# Minibinder changes against a Deltaproteobacteria cupin domain protein

Target: MISTFVWAQGLKTQPRRVSKALRKKRFSREVFMAAKVVKEEERSFEPVEWGRTKNLFGPKSGGAEFLKINITEYAVGSGHRLHKHPGQEEVIFILDGEGVTLTDKGDVPVGPGSCIFVPAGEDHATFNVLKDKPLKALIIKSPPDEAK

Starting binder: MTKEEVKEAYKEIAVEFFRLLNRAFGGSGGKGYPEDKKKFAKYLKKMQKITKELLKEKGSDNLTAEDYEELARRFEEVIEAAKR

Structure prediction before any mutation:
Amino acid sequence: MISTFVWAQGLKTQPRRVSKALRKKRFSREVFMAAKVVKEEERSFEPVEWGRTKNLFGPKSGGAEFLKINITEYAVGSGHRLHKHPGQEEVIFILDGEGVTLTDKGDVPVGPGSCIFVPAGEDHATFNVLKDKPLKALIIKSPPDEAK
Amino acid sequence: MTKEEVKEAYKEIAVEFFRLLNRAFGGSGGKGYPEDKKKFAKYLKKMQKITKELLKEKGSDNLTAEDYEELARRFEEVIEAAKR
């Protein structure tokens, strides 16, 4: 209850004291970490069992220490088999197409704008349910490597 | 069938196929389901091939209810073969 309000206020506005001080001290180019931008077309797809994937950011691509960020396309008639990621949370955000995510509590249809959060160690499977179009998703995993 | 009806018919058989394939070979930590990545991939590719052949013959906009009944029968055959 109170923690919910702190969450909302902390996310809604910039922290007054810390954010302001950090901006003043961090505007030096020597200390400030710059945002990095990759366009999707600058990265190449690599095949995987269920379609193709490309890495946008990770420890070996753009220096993302805590995240691995991929674009994945699930091919027609394909899906990622039931699996889990020990010690790793996963977000699957659907960009285009239609799919289904199998969970312990049943099948959940997903489409553009659907955000699937997979807690660490939870089984899930995602499948393309369209006969003529890839299911395209943004995949975020944290930490970027599975447990250890 | 309307385009929407065709889409829903395909989704129903595709979801059932995927569910059964996962139970047979998909694995699941701690649930005791068998895991066989090679067989999972093999039978998934068979479904893809069957679907691709149908779309090549007919075009995605020309499918009929009979085409989907035949697709469902062929997917069922794939699942039965996979159980062996």

The site combined target strand residues, including V100, L102, D107 and F127, with loops spanning A75–K84 and V129–D132. The binder faced it with helix 1, helix 2 and the loop between them. All structures and outcomes here were computed, and none was measured in an assay. Each step modified the incumbent, the best design up to that point.

## Around target R81 and K131

The first step made K7M, G27D, K37V and F40Y. Binder K7 had formed a salt bridge with target E98, G27 had grazed target L82, and K37 and F40 had lain against target R81. With these changes in place, predicted binding fell. No reliable pose emerged, so the cause stayed open, and the starting design remained the incumbent.

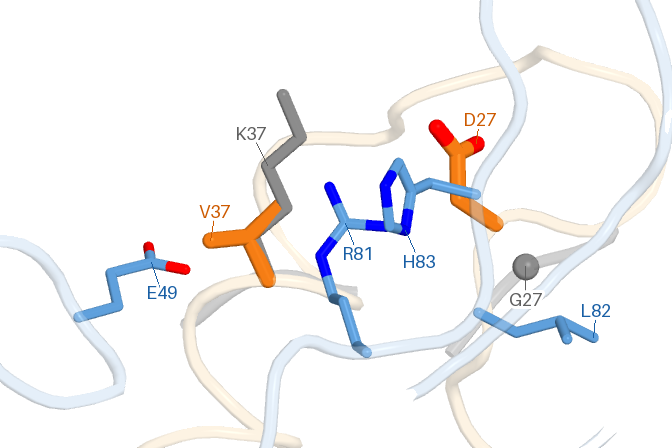
G27D and K37V near target E49, R81, L82 and H83, with old side chains gray, new ones orange and target residues blue. These views use one predicted model apiece and draw its polar contacts as dashes; the text follows the consensus of the predictions, so the two can differ.

Next came V6I, P34K, A41K and S60A. Binder S60 had hydrogen-bonded through its backbone to target K131, while the others had made little or no contact. The set was predicted to roughly preserve affinity and was not kept. A60 lost that bond and binder S28 lost one to target D123, but new backbone bonds to target R81 and L82 may have compensated.

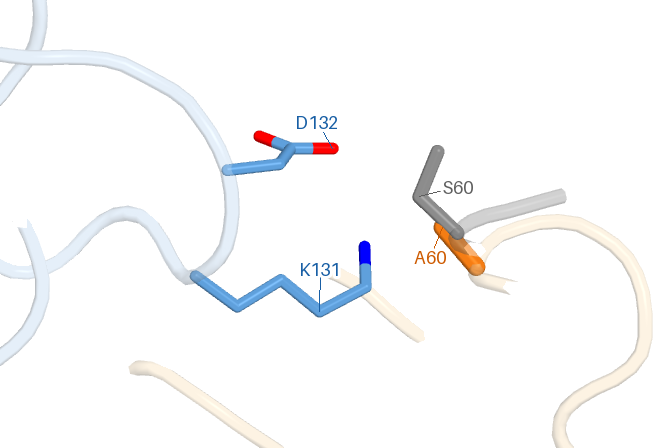
S60A beside target K131 and D132.

## The face around target F127

F18M, K31Y, F40Q and S60V followed. Binder F18 had nestled among target G79, L102, A125, T126 and F127, and K31 had paired with target D104. F40 and S60 had contacted target R81 and K131, respectively. The computed consequence for complex formation was a large loss, with no dependable pose. Removing two aromatic rings from the interface was a plausible cause, though neither change was tested alone.

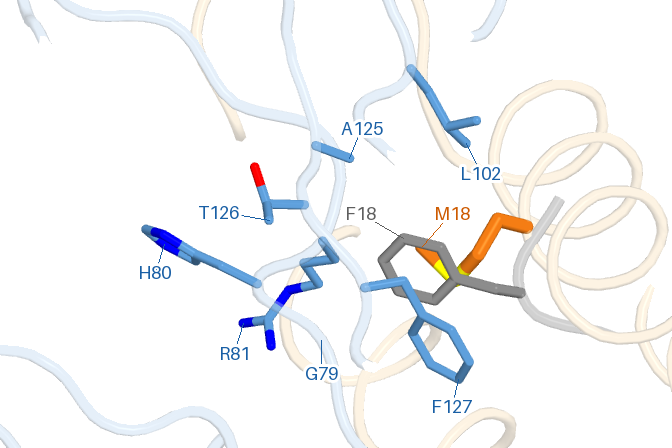
F18M among target G79, H80, R81, L102, A125, T126 and F127.

F40K and A41L changed adjacent binder residues, one resting on target R81 and the other skimming target E49. Predicted binding strength was far lower than the incumbent's, and the complex could not be placed with confidence. A ring can lie flat against arginine, whereas lysine would bring a repelling charge, which may explain the result.

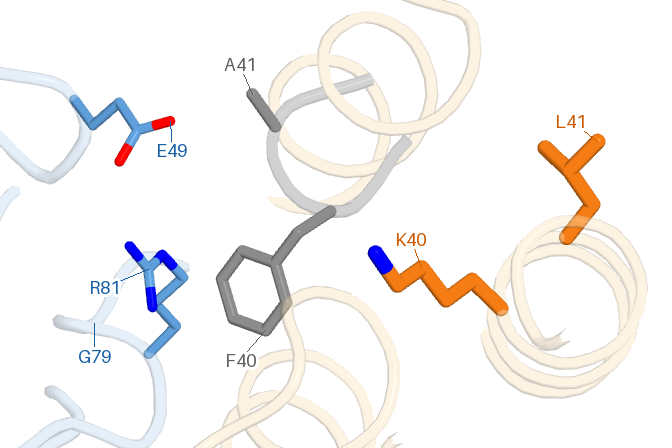
F40K and A41L overlaid on the earlier pose, near target E49, G79 and R81.

K11Y, V15K, G29Q and Q48M were tried together. Binder K11 had bridged to target E98 and leaned on V129, and V15 had covered target V100. G29 had brushed target K84 and D123, and Q48 had met target G77. In the prediction this was a major setback, leaving no trustworthy pose. Losing a salt bridge while putting a charge into a nonpolar contact could have been responsible.

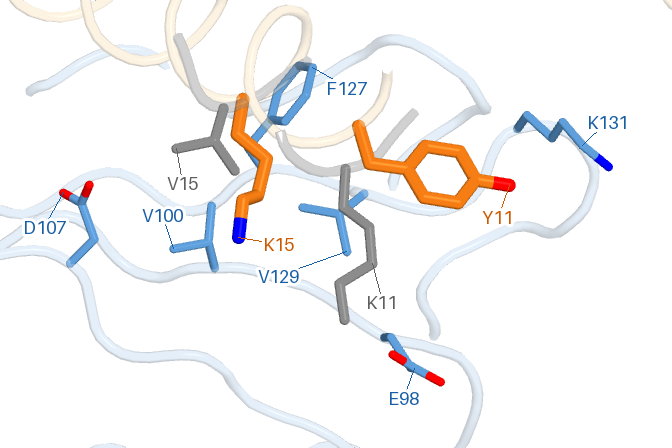
K11Y and V15K overlaid on the earlier pose, near target E98, V100, D107, F127 and V129.

A14V and D36N came next. Binder A14 had only just reached target F127, and D36 had held no lasting contact. Relative to the incumbent, the pair was predicted to bind better, and it was carried forward. V14 packed against target V129 and N36 grazed target R81. Binder F18 traded target L102, A125 and T126 for S78, while binder F25 and G27 gained backbone bonds to R81. Valine probably filled space that alanine had left, although its effect was not isolated.

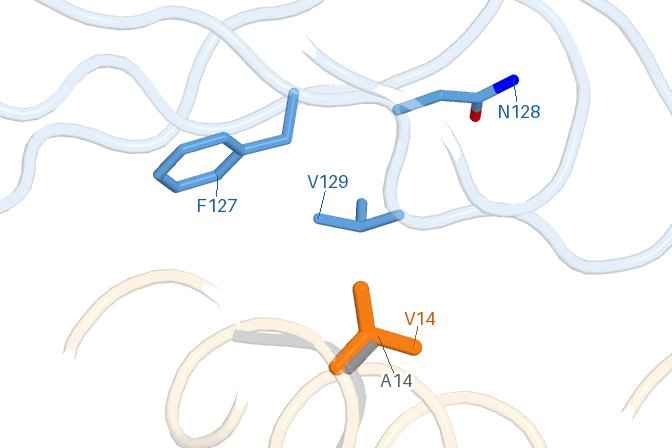
A14V beside target F127, N128 and V129.

## Both helices and the target G77–L82 loop

The next step combined A41E, L44M, T51I and E76Q. Binder A41 had skimmed target E49 and L44 had rested on target S78, while T51 and E76 had no persistent contacts. Predicted binding rose, and all four changes entered the incumbent. Binder M44 reached target G79 as well as S78, and I51 lightly met target G77. Binder E41 lay against target E49 and binder K37 gained a salt bridge to it, while K11 lost its bridge to target E98. Flexible methionine may have fitted the loop better, but the two neighboring glutamates offered no obvious advantage.

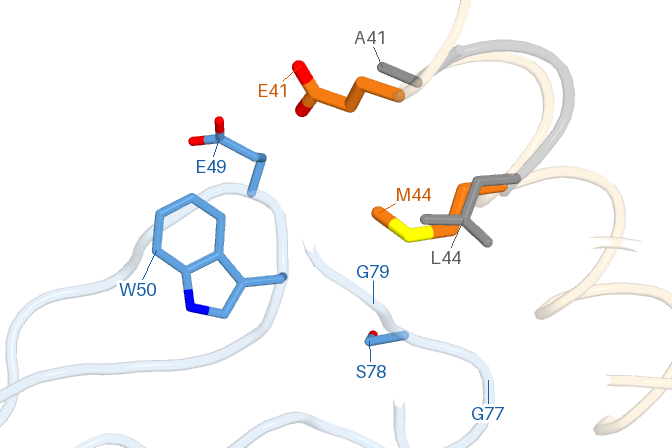
L44M and A41E near target E49, W50, G77, S78 and G79.

Y10R, F18V, F25Y and I51L followed. Binder Y10 had lain along target V129–K131, and F18 across target G77–G79 and F127. The F25 backbone had bonded to target R81, and I51 had grazed G77. The variant was predicted to reduce affinity sharply, and its pose was unresolved. Valine could hardly cover the surface of F18, and arginine near target K131 may have added repulsion.

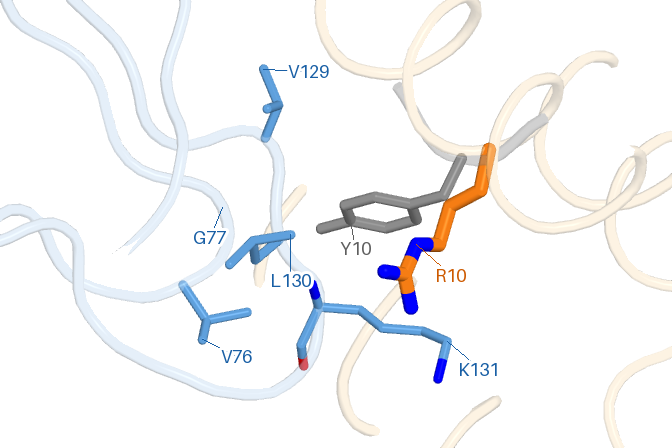
Y10R overlaid on the earlier pose, near target V76, G77, V129, L130 and K131.

V14M and N22V altered helix 1. Binder V14 was by then touching target F127, and N22 had hydrogen-bonded to the backbone of target L82. The modelled result was a loss. M14 pointed toward target G77, V22 settled on target L102 and F127, and binder F18 left target S78 and G79. Valine's side chain cannot hydrogen-bond, and the new nonpolar contacts apparently did not make up the difference.

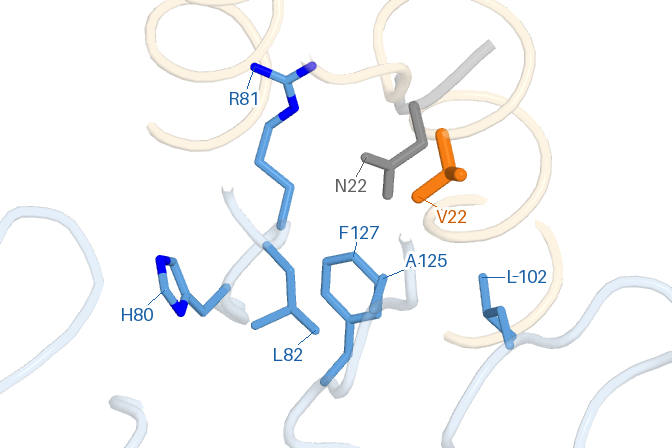
N22V among target H80, R81, L82, L102, A125 and F127.

## The binder's connecting loop and its neighbors

R19Y and S28R replaced a salt bridge partner of target D107 and a serine bonded to the backbone of target K84. Computed binding strength came out far below the incumbent's. Neither new residue held a contact, and binder F40 and M44 lost their packing on target H80 and G79. Both polar links were probably useful, since tyrosine lacks arginine's charge and arginine is much longer than serine.

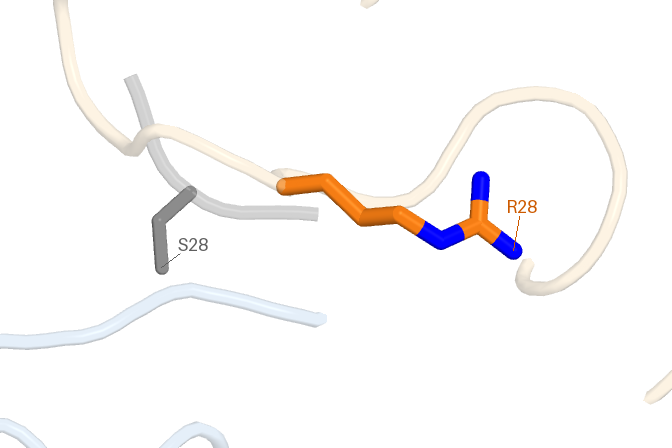
S28R with the old binder overlaid on the new pose, and no target residue near enough to draw.

G26W, G27W, S28Q and S60Y were next. The two binder glycines had sat by target R81 and L82, with G27 making backbone bonds to both. S28 had bonded to target K84, and S60 to target K131. The prediction was a severe setback. The pose shifted, and although W27 packed on target L82, T103 and D123, the hydrogen bonds at binder positions 27, 28 and 60 disappeared. Bulky rings likely prevented the close backbone approach that glycine allowed.

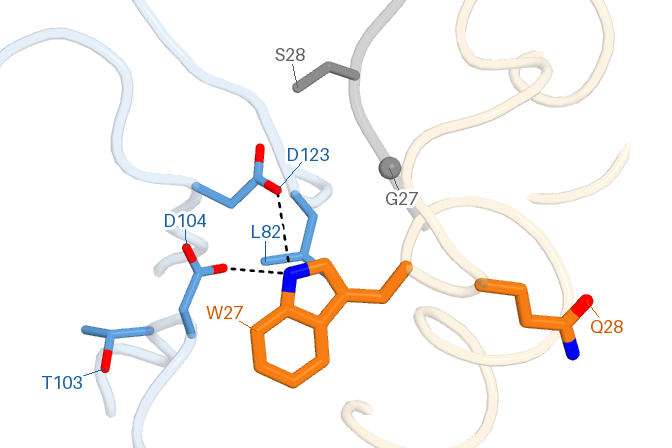
G27W and S28Q near target L82, T103, D104 and D123, with the old binder overlaid on the new pose.

K3P, R23E, Y33E and K56E followed. Of these binder residues, only Y33 had a stable contact, against target R81. The variant was predicted to bind worse than the incumbent. None of the new residues engaged the target, and the contacts gave no clear explanation. Lost tyrosine packing, the much more negative charge or proline in a helix could each have mattered.

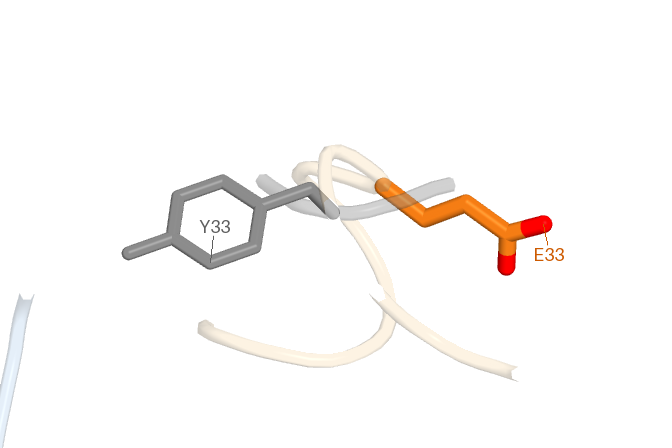
Y33E with the old binder overlaid on the new pose, and no target residue within drawing range.

## The side near target E98, G77 and K131

K7R and N36L changed a binder lysine paired with target E98 and an asparagine at the edge of target R81. With both in place, predicted binding fell steeply and no credible pose remained. Arginine kept the positive charge, so simple loss of charge could not account for this.

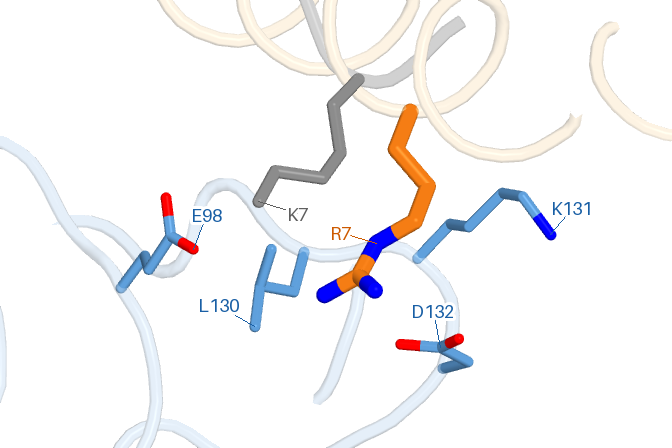
K7R near target E98, L130, K131 and D132.

K11R and I51K replaced binder residues that had rested on target V129 and grazed target G77. The pair was predicted to reduce affinity greatly, again without a settled pose. Lysine at position 51 may have put a charge where nonpolar packing was preferred, but K11R could not be ruled out.

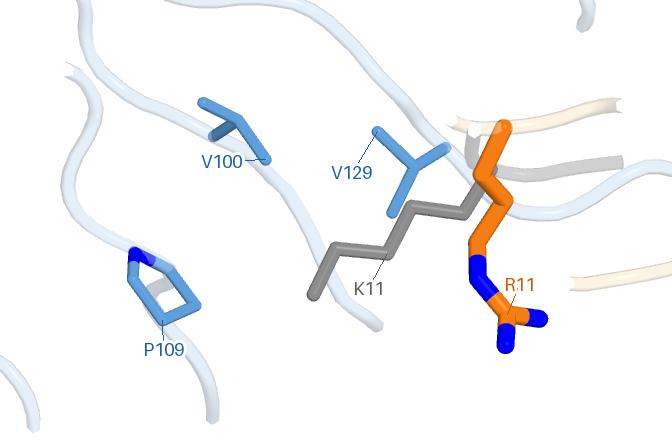
K11R overlaid on the earlier pose, near target V100, P109 and V129.

V14I and Q48F came next. Binder V14 had packed on target F127, and Q48 had hydrogen-bonded to target S78 and the G77 backbone. The computed effect on complex formation was a loss. I14 touched both F127 and V129 of the target, while F48 stayed against G77 without either bond. The missing hydrogen bonds probably outweighed any added packing.

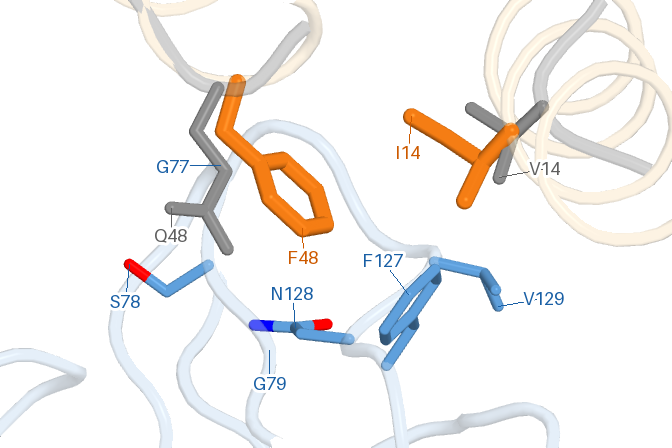
Q48F and V14I near target G77–G79 and F127–V129, with the old binder overlaid on the new pose.

K7D, Y33D, K52L and Y68L were made together. Binder K7 had paired with target E98, Y33 had lain on target R81, K52 had no regular contact, and Y68 had brushed target K131. Predicted binding strength was higher than the incumbent's, and all four were kept. D7 formed a salt bridge with K131, binder K11 regained target E98, and L52 packed on target V76. Binder F18 gained target H80 and L102, while D33 and L68 held no contacts. Better charge pairing and the added nonpolar contact were plausible reasons, and Y33 packing appeared dispensable in this setting.

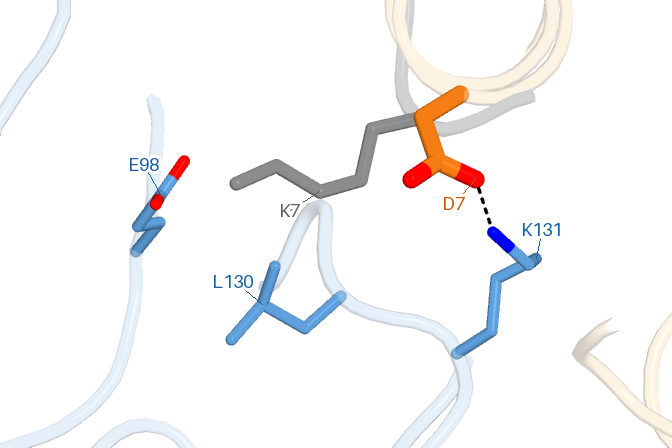
K7D near target E98, L130 and K131.

## The whole interface

The best design carried K7D, A14V, Y33D, D36N, A41E, L44M, T51I, K52L, Y68L and E76Q. It was predicted to bind far better than the start, with a confidently modelled interface.

Final binder: MTKEEVDEAYKEIVVEFFRLLNRAFGGSGGKGDPENKKKFEKYMKKMQKIILELLKEKGSDNLTAEDLEELARRFQEVIEAAKR

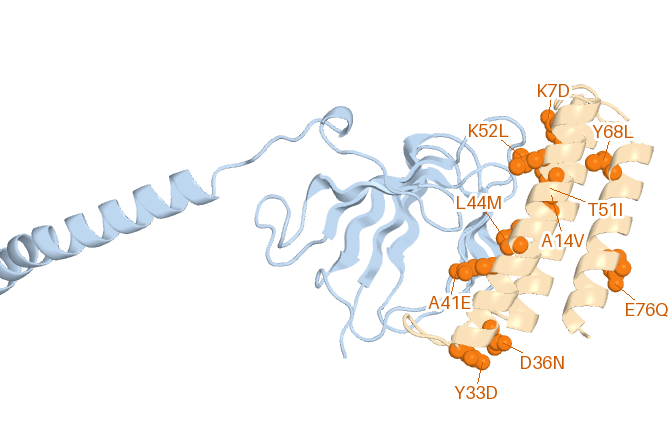
The final complex, with the target pale blue, the binder pale orange and side chains that differ from the start as orange spheres.

Because changes always came in groups, preferences at single positions remained inferences. The predictions favored a nonpolar center, with binder F18 spanning target G79, H80, L102 and A125–F127, supported by V14 and M44 on target F127 and V15 on target V100. They also favored binder F40 against target R81, and aliphatic I51 and L52 on target G77 and V76. Binder Y10, L55 and L63 packed around target K131.

Around that center, the predictions favored matched charges: binder D7 with target K131, K11 with target E98, and R19 with target D107. Backbone groups in the target's loop were best met by the amide side chains of binder N22 and Q48, and by glycine at binder position 27.

The changes to avoid, on these predictions, were replacing the phenylalanines at binder positions 18 and 40, putting lysine at 15 or 51, crowding 26–28 with large side chains, and trading the polar contacts at 19, 22 or 48 for hydrophobic bulk.